A tryptophan on a strand of the target, a NUDIX hydrolase from Bacillota, lay where the strand and two helices of a 78-residue minibinder converged.

Target sequence: MEHKTPKHIVAVAGYLTNEKDEVLLTKVHWRADTWELPGGQVEEGEALDQAVCREIKEETGLTVKPIGITGVYYNTSMHILAVVFKVAYVSGEIKIQSE

Starting binder: MAEFLTLKEFIDAQIEVAEKIGKNPKRKKTGEKIIKAIRALYASLDEDFPDTSGLVSNKDLKTARIIFLVSQLLRNNQ

This is the structural model for those sequences.
Amino acid sequence: MEHKTPKHIVAVAGYLTNEKDEVLLTKVHWRADTWELPGGQVEEGEALDQAVCREIKEETGLTVKPIGITGVYYNTSMHILAVVFKVAYVSGEIKIQSE
Amino acid sequence: MAEFLTLKEFIDAQIEVAEKIGKNPKRKKTGEKIIKAIRALYASLDEDFPDTSGLVSNKDLKTARIIFLVSQLLRNNQ
Repeated sequence: MEHKTPKHIVAVAGYLTNEKDEVLLTKVHWRADTWELPGGQVEEGEALDQAVCREIKEETGLTVKPIGITGVYYNTSMHILAVVFKVAYVSGEIKIQSE
Repeated sequence: MAEFLTLKEFIDAQIEVAEKIGKNPKRKKTGEKIIKAIRALYASLDEDFPDTSGLVSNKDLKTARIIFLVSQLLRNNQ
């Protein structure tokens, strides 16, 4: 019988504010139009801070840089470890309907 | 889509989602519990948090936490 090592998905999300103290959010169409922080799963071999910047670029078109961690969360039902970064705007304009 | 919202705008929008969940008669109590939880998380904005570095303020910590947990609450109930 093979030993089963516990496995966990690692996810990241980014917290970006603008000068009006507003937060960048994405609307999830397949989940009844709820708003969420932009983010996604960390890929194999990918650093977490790289993942959050990649996901924000993919979903919003913005280039950002990581500043620090705001929180770490674990979803026991889905076995997802989530790390939320504060990020800072570097460049770009929001592109509509990002994946 | 991507958009910039205030925390209050985000909370109001997510309460609307929870209200739609509760329009299903089989899920009315679930919607009510979600709304109560959203309001409690939003109220936690007034809690004291330990001071952190200037790069990530206590306001950033609280706001990011509230947004993430409200979104997770709705995700877990859809």

This residue, Trp35, met the binder's Met1, Glu3, Leu5, Phe10, Gln14 and Ser71. The binder's opening strand formed backbone hydrogen bonds with target Val23, Leu25 and Lys27, while its third helix crossed target Tyr15, Thr70 and Tyr73. All structures and binding outcomes here were computer predictions, not measurements. Each candidate introduced substitutions into the baseline, the best binder up to that point.

## Candidate 1: Helix 2 and a loop

Lys28Arg with Leu45Pro ranked far better and became the baseline. Neither position touched the target steadily before or after, so the contacts did not explain the gain. Proline restricts the backbone and may have steadied its loop, but the substitutions were not tested separately.

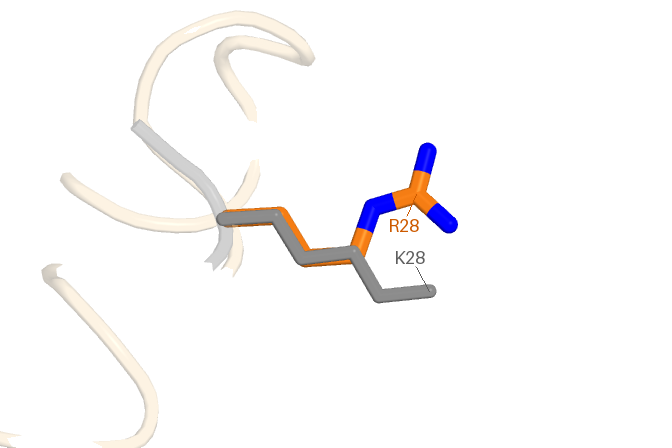
Binder Lys28Arg, with the old side chain gray and the new orange; target residues, blue in other close-ups, are too distant to appear. Only one of the repeated predictions is pictured each time, with dashes for its possible hydrogen bonds; the discussion ignores those that don't recur across predictions.

## Candidate 2: Positions 19, 45 and 63

The predicted effect of Glu19Lys, Pro45Leu and Thr63Val was negative. Valine rested against target Tyr15 as threonine had, and positions 19 and 45 made no lasting target contact. Losing either the loop proline or the hydroxyl at position 63 could have been responsible. The baseline stood.

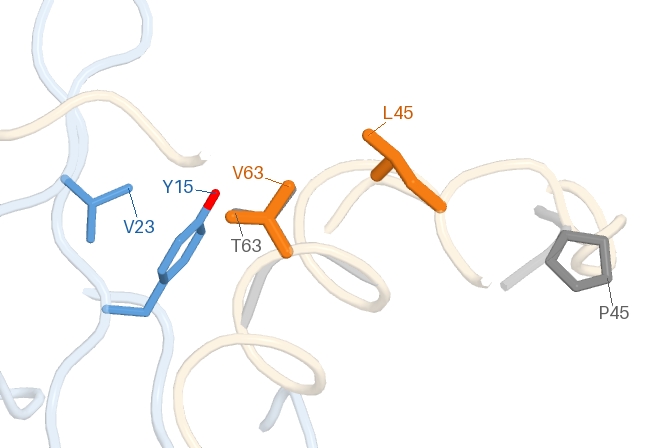
Binder Thr63Val and Pro45Leu, with target Tyr15 and Val23.

## Candidate 3: Proline in the strand

Phe4Pro with Leu5Thr gave a poorer predicted binder and was discarded. Phe4 had nestled among target Leu16, Asn18, Glu22, Val23, Leu24 and Ile94. Proline lay instead against target Leu25 and Trp35, which position 5 no longer touched, and the backbone bonds to target Leu25 and Lys27 disappeared. Proline lacks an amide hydrogen and suits strands poorly, so it plausibly disturbed the pairing.

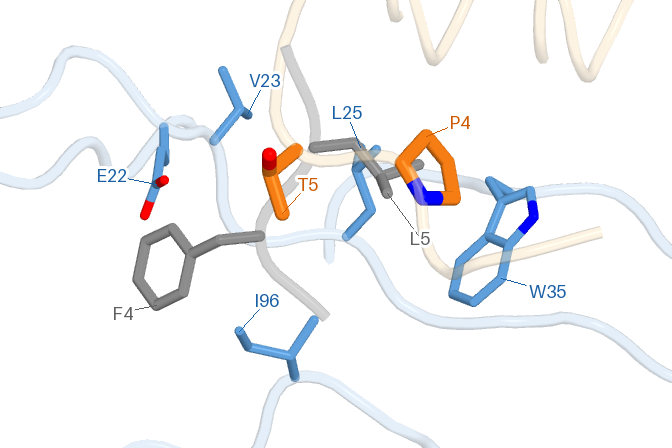
Binder Phe4Pro and Leu5Thr, the old binder overlaid on the new pose, with target Glu22, Val23, Leu25 and Trp35.

## Candidate 4: Both ends of the chain

Phe4Val, Arg75Asn and Gln78Leu ranked worse and were dropped. Valine suits strands, but it no longer reached target Leu16, Asn18 or Ile94. Asn75 replaced a salt bridge to target Glu36 with a hydrogen bond, and Leu78 traded a hydrogen bond to target Thr34 for contact with its neighbor Ala32. Any of these losses could have mattered.

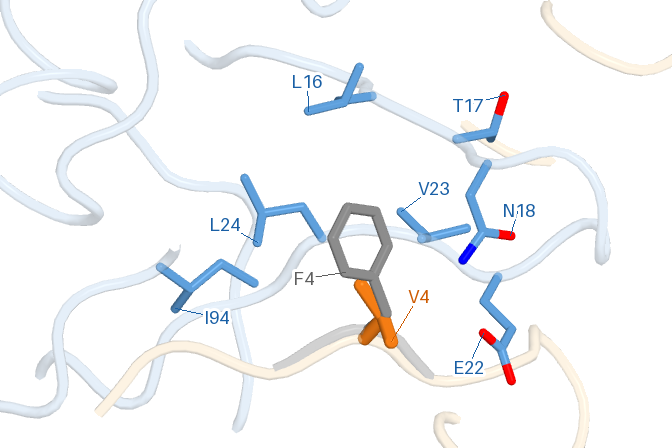
Binder Phe4Val, with target Leu16, Asn18, Glu22, Val23, Leu24 and Ile94.

## Candidate 5: Around the tryptophan

Together, Ala13Phe, Gln14His and Leu74Asp were predicted to be neutral. Alanine had only grazed target Trp35, whereas phenylalanine spread across target Lys27, Asp33, Thr34 and Trp35. His14 preserved a hydrogen bond to the tryptophan's backbone, although binder Ser71 lost its own, and Asp74 stayed against target Thr34. Broader contact brought no net benefit, and the baseline remained.

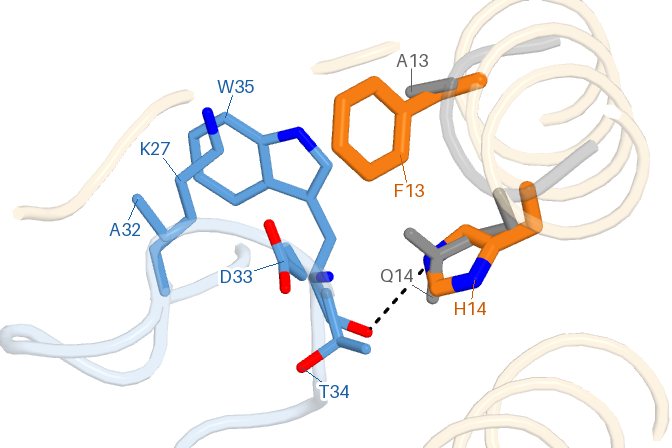
Binder Ala13Phe and Gln14His, with target Lys27, Asp33, Thr34 and Trp35.

## Candidate 6: Positions 4, 5 and 14

With Phe4Tyr, Leu5Val and Gln14Phe, the design was expected to be a far weaker binder and was set aside. Tyr4 lost contact with target Leu16 and Val23, perhaps because its hydroxyl fitted poorly in that largely nonpolar pocket. Val5 kept leucine's contacts. Phe14 could not hydrogen-bond to the backbone of target Trp35, and binder Ser71 also lost its bond there, so the new ring may have intruded.

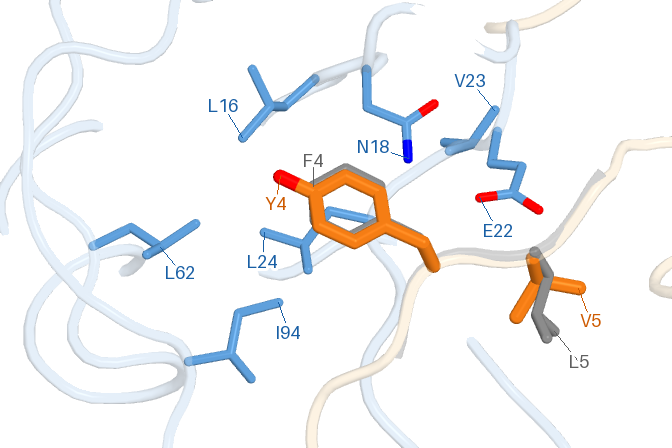
Binder Phe4Tyr and Leu5Val, with target Leu16, Asn18, Val23, Leu24 and Ile94.

## Candidate 7: Two aspartates and a ring

Glu3Asp, Leu5Phe and Lys59Asp were predicted to be deleterious and were not retained. Both strand positions kept their partners, but Asp59 gave up lysine's salt bridge to target Asp21, a plausible cost. Elsewhere, binder Phe4 lost target Leu16, binder Gln14 lost its hydrogen bond to target Trp35, and binder Leu74 left target Thr34.

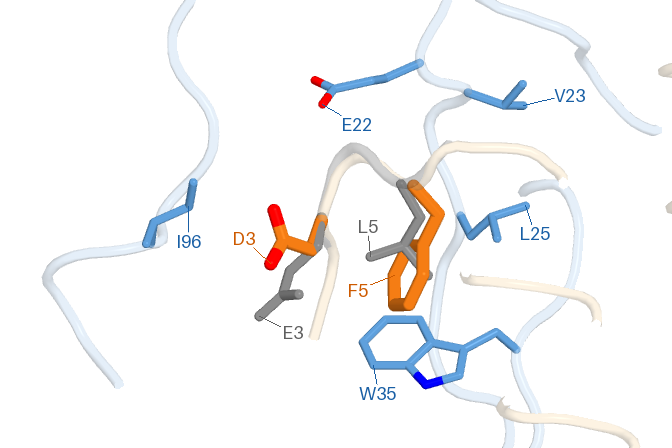
Binder Leu5Phe and Glu3Asp, with target Val23, Leu25 and Trp35.

## Candidate 8: Positions 1, 17 and 64

Met1Tyr, Val17Lys and Ala64Ser ranked about level with the baseline, which stayed in place. Tyr1 kept the backbone bond to target Lys27 and now also leaned against that residue, while Lys17 remained beside target Asp33. Ser64 hydrogen-bonded to target Thr70, which alanine had simply touched. A new hydrogen bond may do little more than replace one to water.

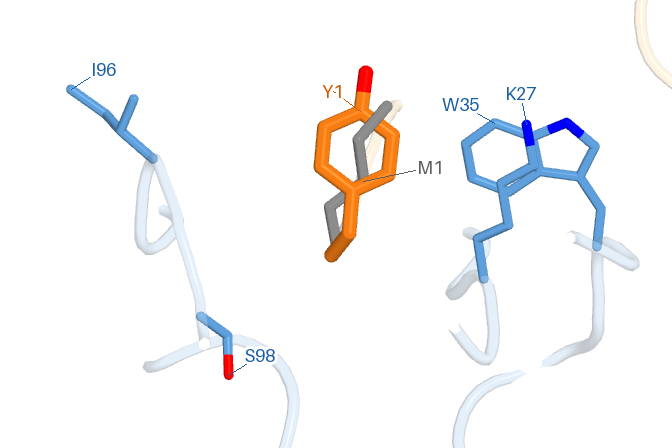
Binder Met1Tyr, with target Lys27, Trp35, Ile96 and Ser98.

## Candidate 9: Positions 2, 17 and 76

A poorer predicted binder resulted from Ala2Lys, Val17Ile and Asn76Ser. Lys2 kept alanine's contact with target Thr60 and added target Thr26 and a hydrogen bond to the backbone of target Glu59. Position 17 shifted from target Asp33 to Thr34, and position 76 lost a marginal contact with target Asn75. These changes did not clearly explain the decline, and none was kept.

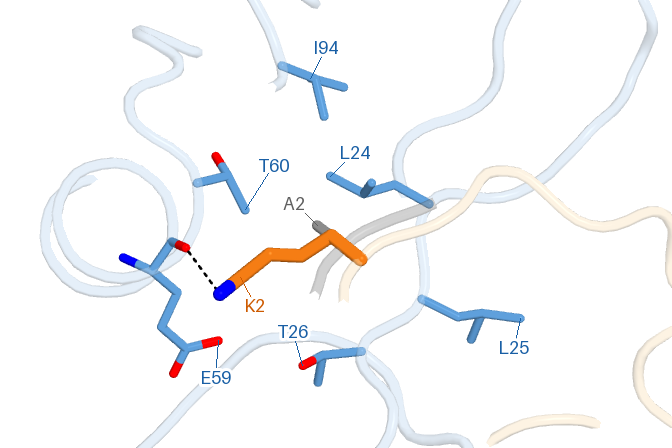
Binder Ala2Lys, with target Thr26, Glu59 and Thr60.

## Candidate 10: Polar exchanges

Gln14Ser, Asn58Gln and Thr63Glu ranked better and formed the new baseline. Where threonine had only rested on target Tyr15, glutamate also hydrogen-bonded to it and reached target Val23. A carboxylate is a good acceptor for a tyrosine hydroxyl, making this a plausible, though not isolated, source of the gain.

Position 58 still had no stable target contact. Ser14 withdrew from target Trp35, and binder Ser71 lost its bond there too, suggesting that these hydrogen bonds were dispensable.

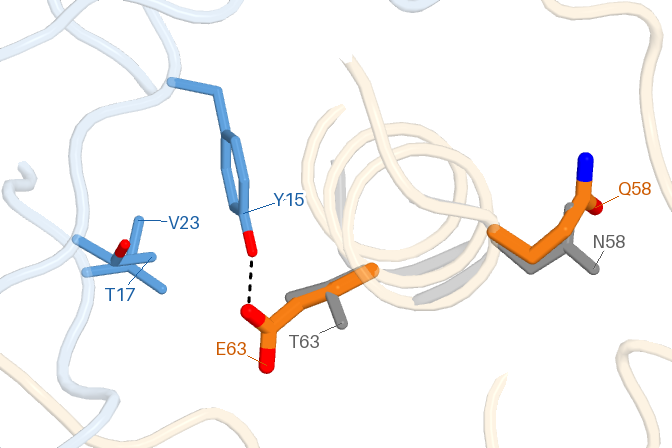
Binder Thr63Glu and Asn58Gln, with target Tyr15, Thr17 and Val23.

## Candidate 11: A loop and helix 3

Leu55Ile, Phe68Met and Arg75Tyr had a negative predicted effect and were discarded. Ile55 stayed against target Ile67. Met68 retained target Tyr73 and Val84 but exchanged target Ala82 for Leu37, and Tyr75 touched target Met78 while forfeiting the salt bridge to target Glu36. Losing either the rigid ring at 68 or the charge pair could account for the result.

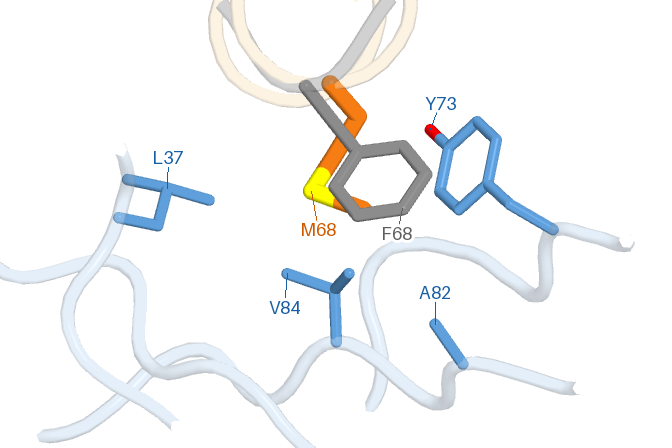
Binder Phe68Met, with target Leu37, Tyr73, Ala82 and Val84.

## Candidate 12: One face of the strand

Glu3Lys with Leu5Phe was predicted to be neutral, leaving the baseline unchanged. Both positions kept their backbone bonds and their contact with target Trp35. As in candidate 7, which also carried Phe5, binder Phe4 lost touch with target Leu16, hinting that the larger ring nudged its neighbor.

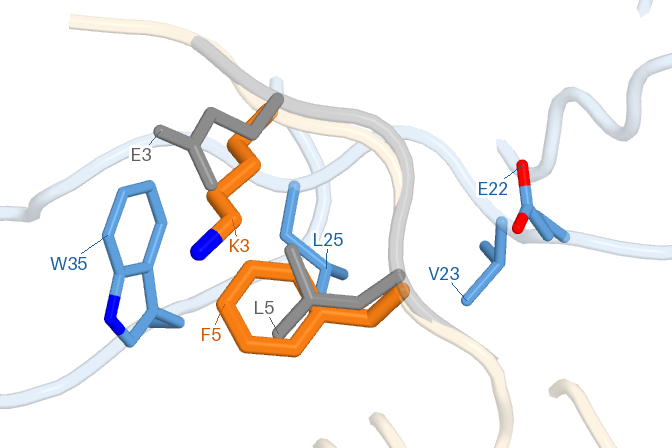
Binder Leu5Phe and Glu3Lys, with target Glu22, Val23, Leu25 and Trp35.

## Candidate 13: Positions 4 and 64

Phe4Gly with Ala64Ile ranked far worse and was rejected. The binder could not be placed reliably on the target, so its new contacts were unknown. Glycine removed the ring that had filled the pocket around target Leu24, while isoleucine may have crowded target Tyr15 and Thr70, where alanine and serine had both fitted.

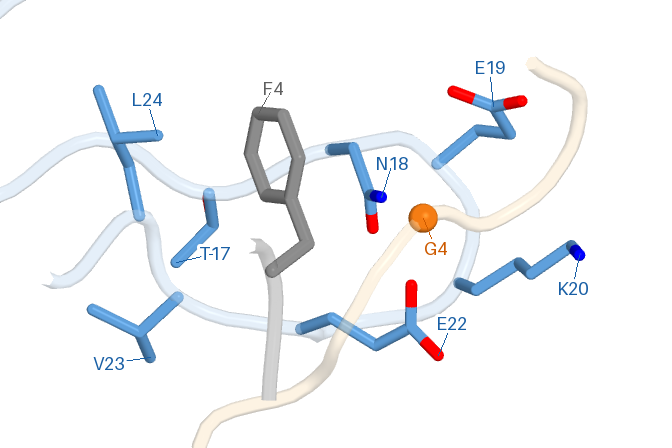
Binder Phe4Gly, overlaid on the earlier design's pose, with target Asn18, Glu22, Val23 and Leu24.

## Candidate 14: Nonpolar side chains

Ala2Val, Glu63Ile and Ile67Phe were predicted to be strongly deleterious, and the baseline held. Val2 added contacts with target Leu24 and Ile94, and Phe67 added target Leu25 to isoleucine's partners, target Val23 and Leu37. Ile63 still touched target Tyr15 but could not hydrogen-bond to it. That loss, or crowding by the larger residues at 2 and 67, may have outweighed the extra contact.

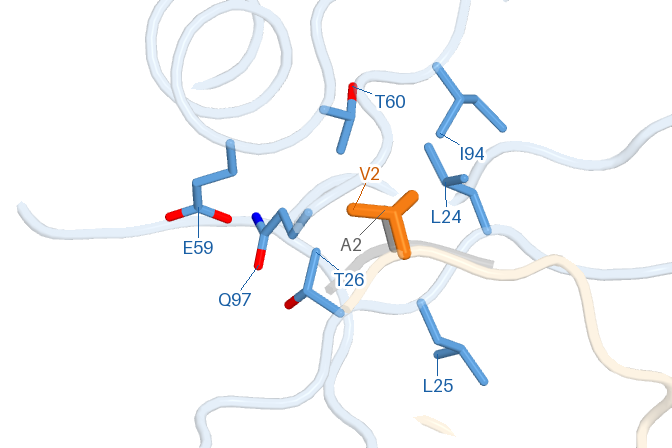
Binder Ala2Val, with target Leu24, Thr60 and Ile94.

## Candidate 15: Positions 53, 63 and 68

Ser53Ala, Glu63Lys and Phe68Thr made a far poorer predicted binder and were not carried forward. Position 53 remained off the interface. Lys63 lost the hydrogen bond to target Tyr15 and formed a salt bridge with target Asp21. Thr68 kept target Tyr73 but lost target Ala82 and Val84, probably leaving that hydrophobic patch poorly covered. The new salt bridge apparently could not compensate.

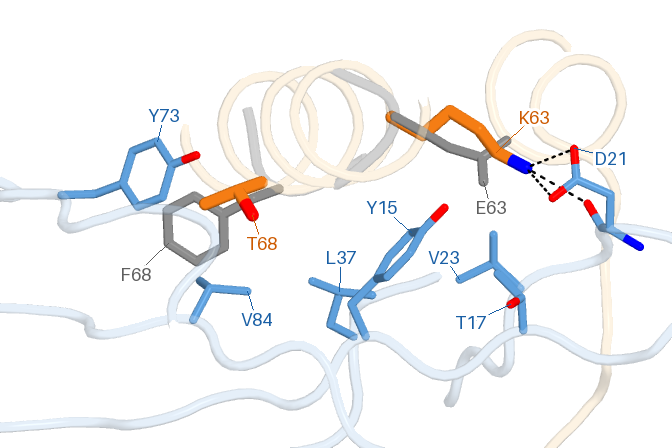
Binder Glu63Lys and Phe68Thr, with target Tyr15, Asp21, Tyr73 and Val84.

## Candidate 16: The strand and a loop

The predicted effect of Glu3Lys, Phe49Leu and Asp51Asn was positive, and all were kept. Lys3, like glutamate, bonded through its backbone to target Leu25 and lay against target Trp35. Neither loop position engaged the target steadily, so contacts did not explain the gain. Glu3Lys had been neutral alongside Leu5Phe, suggesting that either the loop substitutions helped or Phe5 had masked a benefit.

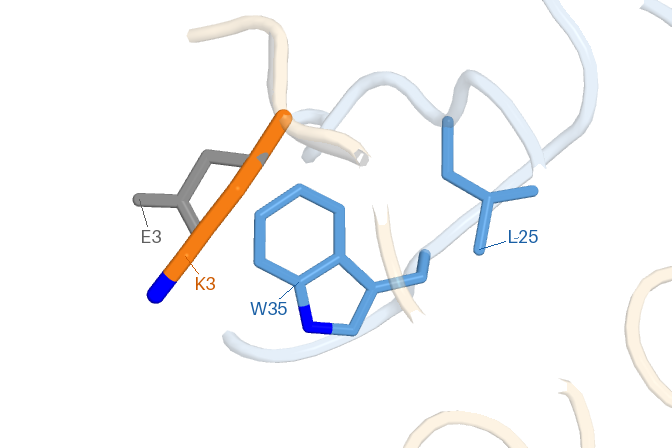
Binder Glu3Lys, with target Leu25 and Trp35.

## What the predictions favored

Candidate 16 was the best design overall, ranking far better than the start, with a confidently predicted interface. It carried Glu3Lys, Gln14Ser, Lys28Arg, Leu45Pro, Phe49Leu, Asp51Asn, Asn58Gln and Thr63Glu.

Final binder: MAKFLTLKEFIDASIEVAEKIGKNPKRRKTGEKIIKAIRALYASPDEDLPNTSGLVSQKDLKEARIIFLVSQLLRNNQ

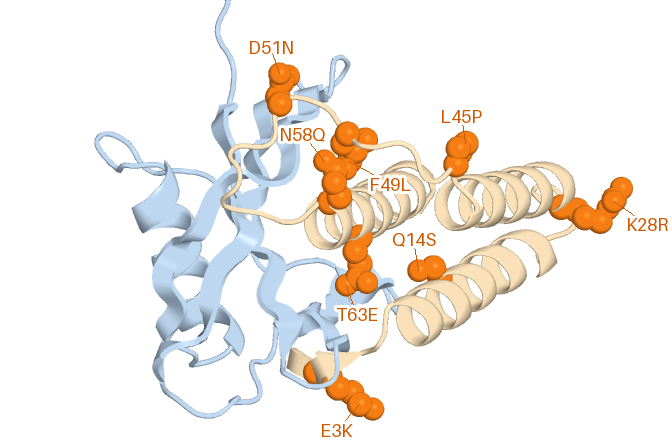
The final complex, with the target pale blue, the binder pale orange and side chains differing from the start as orange spheres.

Because substitutions always came in groups, preferences at single positions remained inferences, and some gains involved residues outside the interface. The predictions favored a binder strand paired through positions 1, 3 and 5 with target Lys27, Leu25 and Val23, its side chains joining binder Phe10 around target Trp35. They favored a small alanine at position 2 and phenylalanine at 4, filling the pocket lined by target Leu16, Leu24 and Ile94.

Along helix 3, they favored glutamate at 63 to hydrogen-bond with target Tyr15, a small residue at 64, isoleucine at 67 and phenylalanine at 68 over target Tyr73, Ala82 and Val84. Binder Asp60, never varied, and Arg75 supplied salt bridges to target Lys86 and Glu36, respectively.

The changes to avoid were those found in poorer predicted binders: replacing Phe4, Glu63, Phe68 or Arg75, putting proline in the strand, or adding bulky side chains at positions 2, 64 or 67.